User: How does this starting design, a 93-residue minibinder, sit on the toxin-antitoxin biofilm protein TabA from Faecalibacterium?

Target: MICDTLDQLHLYKGFHKNLDTAIAFLAAHPLDTLPLGRTEVDGDEVFINVMDADLKPHTGSHAEYHRLYADLQIDLTGGEGWGYETAPGTEVEPYQPDIGKKDSEDAVFGALGEGRFVLFFPGELHRPGVEMPGCDRVRKAVVKIKMEDKYHG

Starting design: GIDLEGFDVSNADDVRRLAEEIKRVYAREVEESEELRRKFDKVAALLEDGHPRVAAQFLSIILRLNLGDVEDANRLLRIYLEQQGGPSSRDLQ

The predicted pose of the binder on its target:
């Protein structure tokens, strides 16, 4: 996973061609211009989902993972906590492309908001949308970045 | 394992020493993977350009994704998050 401020995002070019595409798009399109719903940046290779979300206590949600897409997550208004885990976890339902859910004790915790991003690679177990003191809902962008299966083996 | 005692993610010399230690410990993996060598070259370039915090994150990813060294990757990430000074998940606990 990667977490940093948005003003440093350009330094992460050179990782993956589809991440480079996402970085270039976000540099050319101010965040406040992103409409609710899906915006195609490069068909199914790179797209953005903008949504309003209610946040939950850590105990009120499952960890999730994806097999095909990395998540570049940005809070447009508000802030949220996230968890991150590398232990296997316990599957809570059959996997359905492109999301799996597990029960997990998160090994790492962090915060999103205030011009920050978090990037979760395919196969990485993460828990977004955790409530923070004084914040129980957000508007967020989730940039889906197709990386194929190269990071899980 | 990897020595993170007193490590400062904003100190380019600390990050450079960590990169060299990882390359020594995992010398076989580095020799066998062009992708891994390219990522270490990116770390060196980021350090030369004055971006030690970004370079430290690249090392955390290298440890986790390329080397499977989950424990050291988690330790480095926790140090990074603590030294950022922003809101932390500990405020959520």
């Amino acid at each position: 996973m990667i977490c940093d401020t948005l003003d440093q995002l350009h330094l992460y070019k050179g990782f993956h061609k589809n991440l480079d595409t996402a970085i270039a798009f976000l540099a050319a399109h101010p965040l406040d211009t992103l409409p609710l719903g899906r915006t195609e940046v490069d068909g199914d290779e790179v797209f953005i989902n903008v949504m309003d979300a209610d946040l939950k206590p850590h105990t009120g949600s499952h960890a999730e993972y994806h097999r095909l897409y990395a998540d570049l997550q940005i809070d447009l208004t508000g802030g949220e906590g996230w968890g991150y885990e590398t232990a296997p976890g316990t599957e809570v339902e059959p996997y359905q492309p492109d999301i799996g859910k597990k029960d997990s004790e998160d090994a790492v915790f962090g915060a999103l908001g205030e011009g920050r991003f978090v990037l979760f690679f395919p196969g990485e177990l993460h828990r977004p949308g955790v409530e923070m003191p004084g914040c129980d809902r957000v508007r967020k962008a989730v940039v889906k970045i197709k990386m194929e299966d190269k990071y899980h083996g | 394992g990897i020595d993170l005692e007193g490590f400062d993610v904003s100190n380019a010399d600390d990050v450079r020493r960590l990169a060299e230690e990882i390359k020594r410990v995992y010398a076989r993996e580095v020799e066998e993977s062009e992708e891994l060598r390219r990522k270490f070259d990116k770390v060196a370039a980021l350090l030369e350009d004055g971006h030690p915090r970004v370079a430290a994150q690249f090392l955390s990813i290298i440890l986790r994704l390329n080397l499977g060294d989950v424990e050291d990757a988690n330790r480095l990430l926790r140090i990074y998050l603590e030294q950022q000074g922003g809101p932390s998940s500990r405020d959520l606990q």

Reply: The binder's helix 3 lays V54, F58 and I61 across a largely hydrophobic patch formed by target I2, L11, Y12, F15 and F121. Helix 2 reaches the target loop around K13, helix 4 covers target M1, W82 and Y84, and the tail extends toward target F109. All structures and binding outcomes here are predictions from a modelled interface, not measurements.

User: Binder I61, in helix 3, touches target I2, F15 and F121. Should I61Y bind worse than the starting design?

Reply: No, it should bind about the same. Tyrosine stays against target F15 and F121 and hydrogen-bonds to the F15 backbone, but leaves I2. The gain and loss may cancel, and the starting design remains the best design so far.

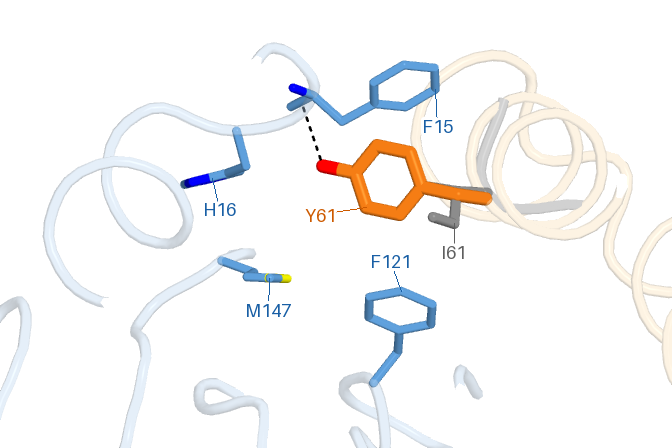
I61Y near target F15 and F121, with the old side chain gray, the new one orange and target residues blue. The close-ups each come from a single predicted structure, whose polar contacts are dashed; the text counts only contacts that most of the models share.

User: S89, in the binder's tail, rests on target F109 and G110. Is S89M a good or bad idea?

Reply: Neither, really. Predicted binding holds steady. Methionine finds no lasting partner on the target, which suggests that the serine's contacts contribute little.

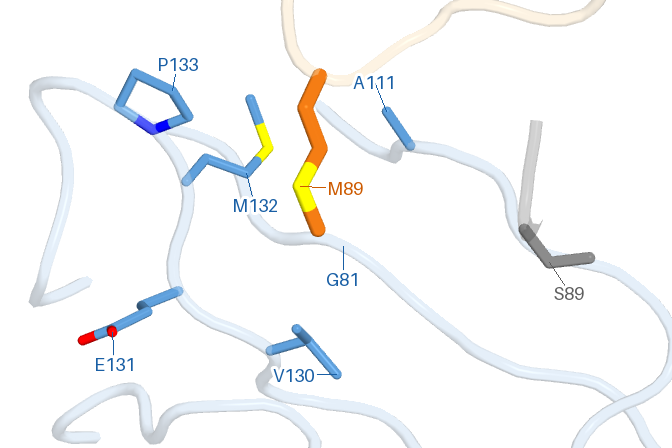
S89M, shown with target A111, M132 and P133.

User: Binder H51, in a loop, touches target L11. Does H51N improve recognition?

Reply: No, predicted recognition is essentially unaffected. Asparagine still meets target L11, so the ring seems dispensable. Elsewhere, helix 3 sheds some contacts and binder L81 picks up target C3.

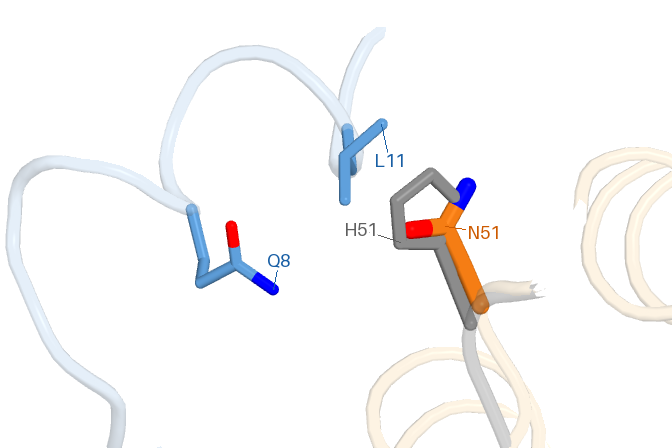
H51N beside target Q8 and L11.

User: Binder R64, in helix 3, lies against target Y84 and hydrogen-bonds to it. True or false: R64I binds less tightly.

Reply: False; computed binding is roughly equal. Isoleucine gives up the hydrogen bond but touches both Y84 and T86 on the target, and that packing may compensate.

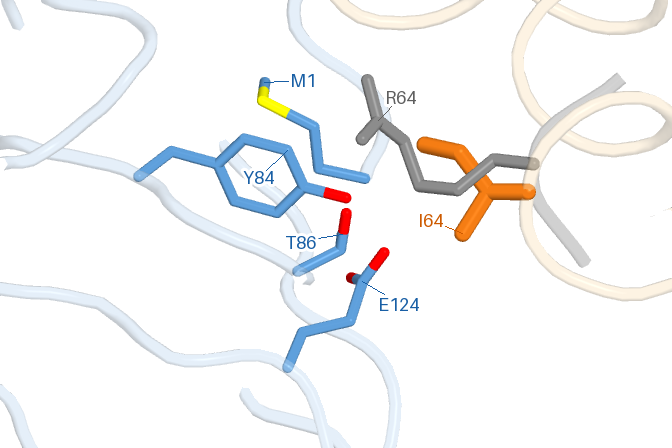
R64I with target Y84, T86 and E124.

User: Binder V70, in helix 4, only grazes target T86. Should V70L bind worse than the best design so far?

Reply: No, the prediction is about the same. The longer leucine settles against target T86, but a little more contact with this small residue apparently counts for little.

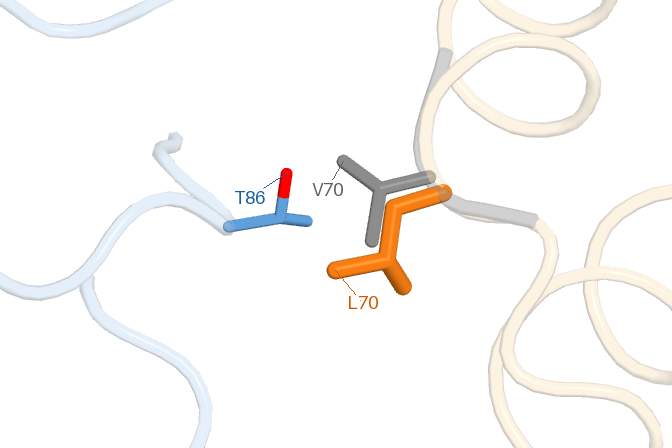
V70L next to target T86.

User: Binder V54, in helix 3, sits against L11 and Y12 on a target helix. Is V54K a good idea?

Reply: A bad idea; predicted binding drops. Lysine keeps those contacts and adds a salt bridge to target D4 and a hydrogen bond to Q8, so contacts alone don't explain the loss. Fitting a long, charged side chain against hydrophobic residues may cost more than the new bonds repay.

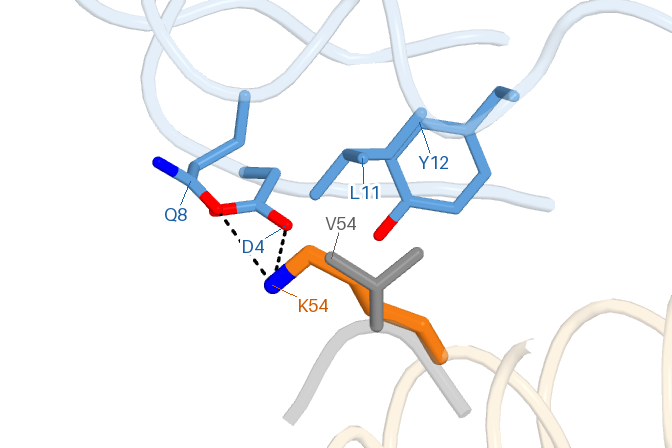
V54K among target D4, Q8, L11 and Y12.

User: Binder F58, in helix 3, meets the rings of target Y12 and F15. Does F58M improve recognition?

Reply: No, modelled recognition hardly changes. Methionine keeps target F15 and loses Y12. A flexible hydrophobic side chain seems an adequate substitute for the ring.

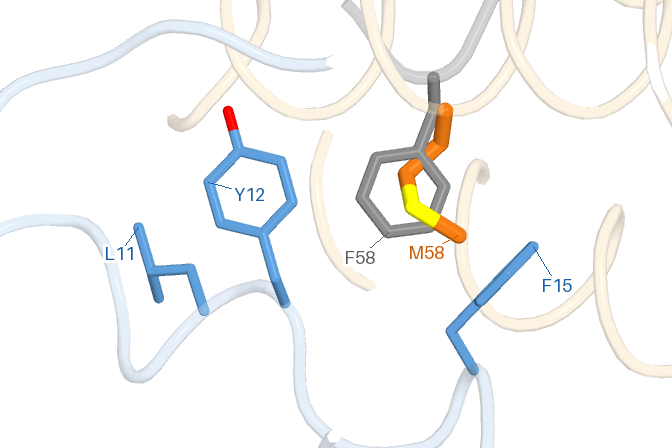
F58M with target L11, Y12 and F15.

User: Back to binder V54 and its contacts with target L11 and Y12. True or false: V54M binds less tightly than the best design so far.

Reply: True, it is predicted to bind far less tightly. Methionine holds on to target L11 but loses Y12. Hydrophobicity alone appears insufficient here, and the longer chain probably fits poorly.

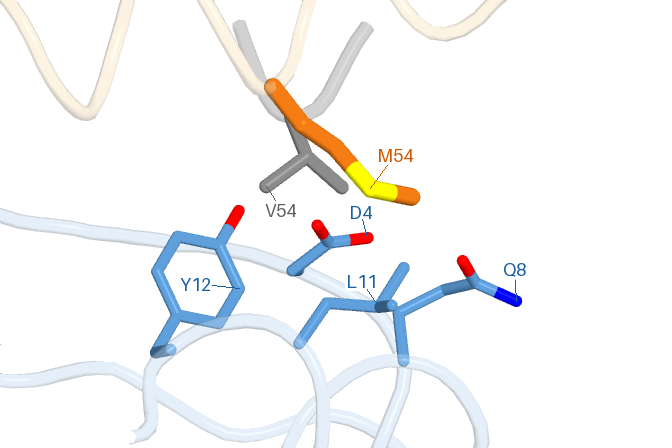
V54M beside target L11 and Y12.

User: Should V54I, replacing that same valine against target L11 and Y12, bind worse?

Reply: No, it is expected to bind about as well. Isoleucine preserves both contacts. Like valine, it branches at the beta carbon, so bulk close to the backbone may be what this site needs.

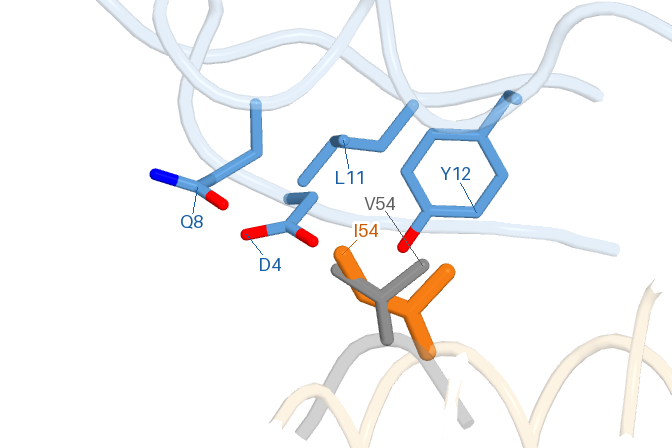
V54I beside target L11 and Y12.

User: And V54F, putting a ring where the valine meets target L11 and Y12: good idea or bad?

Reply: Bad; predicted binding falls sharply. Phenylalanine touches target Q8 and L11 but loses Y12, and binder H51 comes off target L11. The ring is probably too large to sit where valine does.

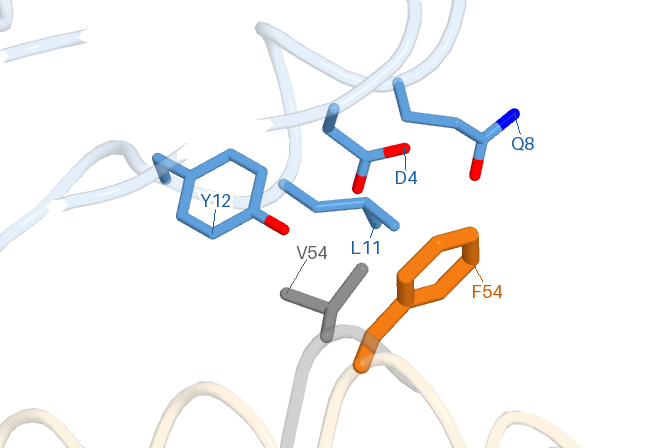
V54F with target Q8, L11 and Y12.

User: Does S89R, replacing the tail serine on target F109 and G110, improve recognition?

Reply: No, computed recognition is much the same. Arginine retains target F109, while binder P87 picks up target G110. This tail position seems tolerant of quite different side chains. The starting design is still the best design so far.

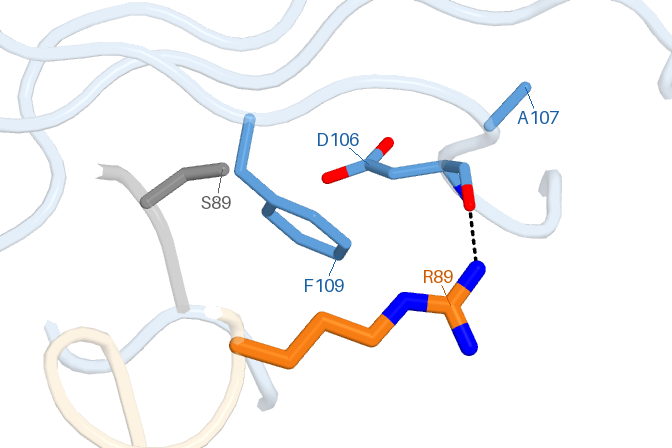
S89R near target D106, A107 and F109.

User: Binder L77, in helix 4, contacts target M1 and Y84. True or false: L77N binds less tightly.

Reply: False; it is predicted to bind more tightly. Asparagine keeps both contacts and adds hydrogen bonds to the target's M1 backbone and to Y84. It likely satisfies polar groups that leucine can only cover. Elsewhere, binder R64, R78 and P87 gain contact with target E124, V108 and G110, respectively. L77N is carried forward.

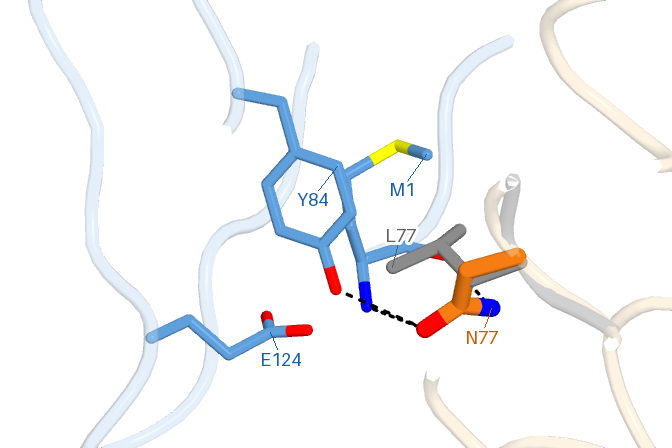
L77N with target M1, Y84 and E124.

User: Binder N77 now hydrogen-bonds to target M1 and Y84. Should N77K bind worse than the best design so far?

Reply: No, predicted binding is about level. Lysine touches both residues and keeps the bond to the target's M1 backbone, though not the one to Y84. Binder K42 and N74 gain hydrogen bonds to the target backbone, while binder Y80 loses its own. Either polar side chain seems acceptable, and N77 stays.

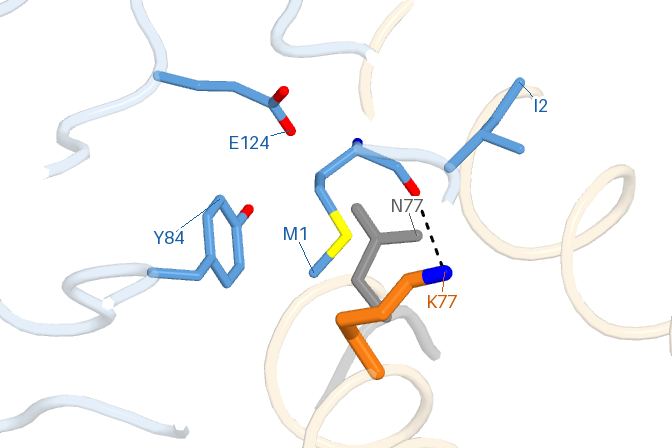
N77K with target M1, I2 and Y84.

User: Binder K39, in helix 2, leans on target F15 and hydrogen-bonds to its backbone. Is K39R a good or bad idea?

Reply: Neither; modelled binding holds steady. Arginine makes the same contacts, as another long, positive side chain plausibly would. Binder R78 gains a hydrogen bond to the target's D106 backbone, while binder N77 loses its bond to target M1.

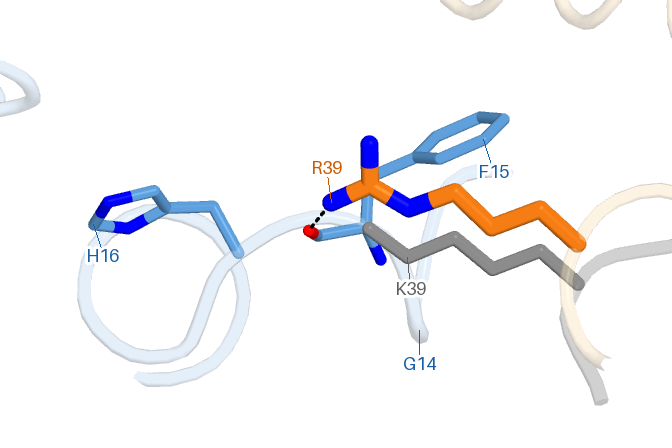
K39R along target G14, F15 and H16.

User: P87, in the binder's tail, lies on target G110 and A111. Does P87W improve recognition?

Reply: No, predicted recognition is about the same. Tryptophan covers target F109 and G110, and its backbone hydrogen-bonds to that of F109. Losses elsewhere, including binder L92's contact with target F109, may offset the gains.

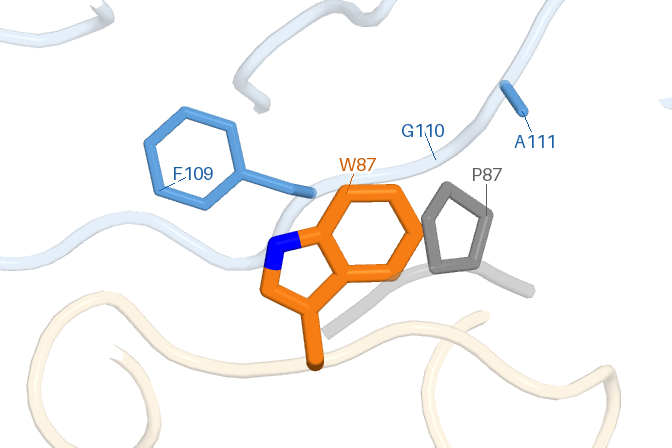
P87W over target F109, G110 and A111.

User: Binder R78, in helix 4, touches target V108. True or false: R78L binds less tightly than the best design so far.

Reply: False; the prediction is tighter binding. Leucine nestles against target Y84 and T86 as well as V108. Their ring and methyl groups probably suit a compact hydrophobic side chain better than a charged one. R78L joins L77N in the best design so far.

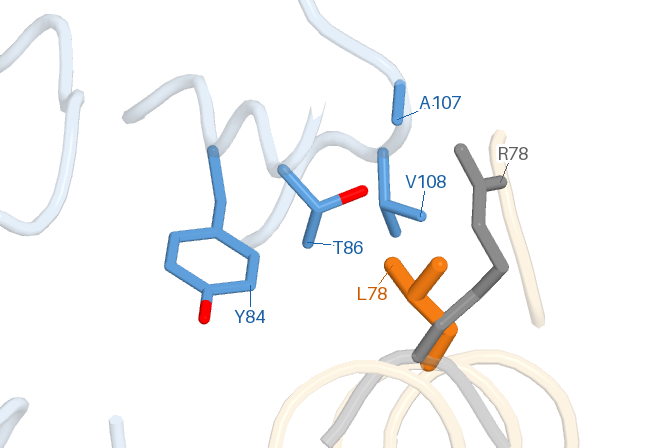
R78L among target Y84, T86 and V108.

User: Binder I61 still meets target I2, F15 and F121. Should I61M bind worse?

Reply: No, it is predicted to bind better. Methionine touches the same residues, so no new partner explains the gain. Its flexible, unbranched chain may fill the hydrophobic space more snugly than isoleucine or a rigid tyrosine. This mutation is kept too.

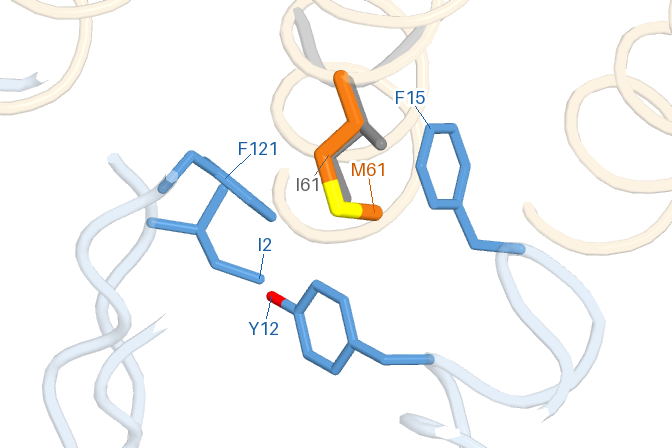
I61M among target I2, F15 and F121.

User: With binder M61 against target I2, F15 and F121, is M61Q a good or bad idea?

Reply: Bad; computed binding drops. Glutamine reaches the same residues, but burying its amide among nonpolar side chains is probably costly. Binder K42 also loses its hydrogen bonds to the backbone of target L11 and K13. M61 stays.

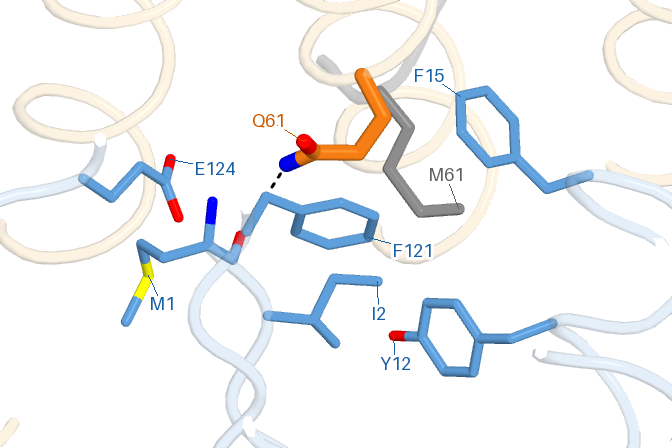
M61Q among target I2, F15 and F121.

User: Which design is best overall?

Reply: I61M/L77N/R78L, which has a confidently modelled interface and is predicted to bind far better than the starting design.

Final design: GIDLEGFDVSNADDVRRLAEEIKRVYAREVEESEELRRKFDKVAALLEDGHPRVAAQFLSMILRLNLGDVEDANRLNLIYLEQQGGPSSRDLQ

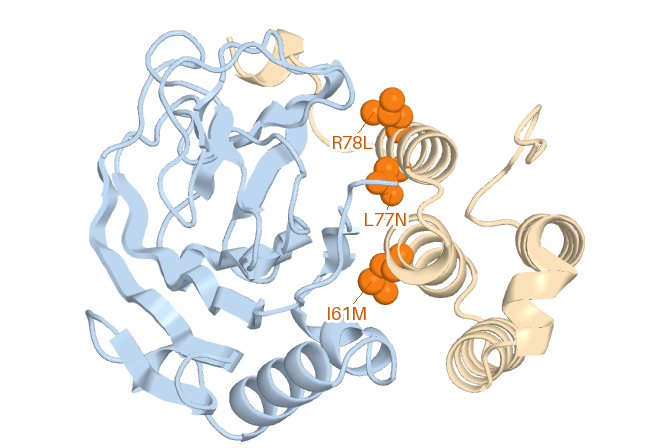
The final complex, with the target pale blue, the binder pale orange and the I61M/L77N/R78L side chains as orange spheres.

User: What does this target want from a binder?

Reply: The predictions favor hydrophobic packing from helices 3 and 4, with polar groups where the target offers hydrogen bonds. Binder position 54 favors beta-branched valine or isoleucine against target L11 and Y12. Position 61 does best with methionine against target I2, F15 and F121, while position 58 accepts phenylalanine or methionine.

On helix 4, they favor a hydrogen-bond donor, asparagine or lysine, at 77 beside target M1 and Y84, and leucine at 78 against target Y84, T86 and V108. Binder K42, Q57 and Y80 hydrogen-bond to the target backbone in the model, though no mutation tests them. The substitutions tried at binder positions 39, 51, 64, 70, 87 and 89 make little predicted difference.

The predictions argue against glutamine at 61 and lysine at 54, and most strongly against methionine or phenylalanine at 54.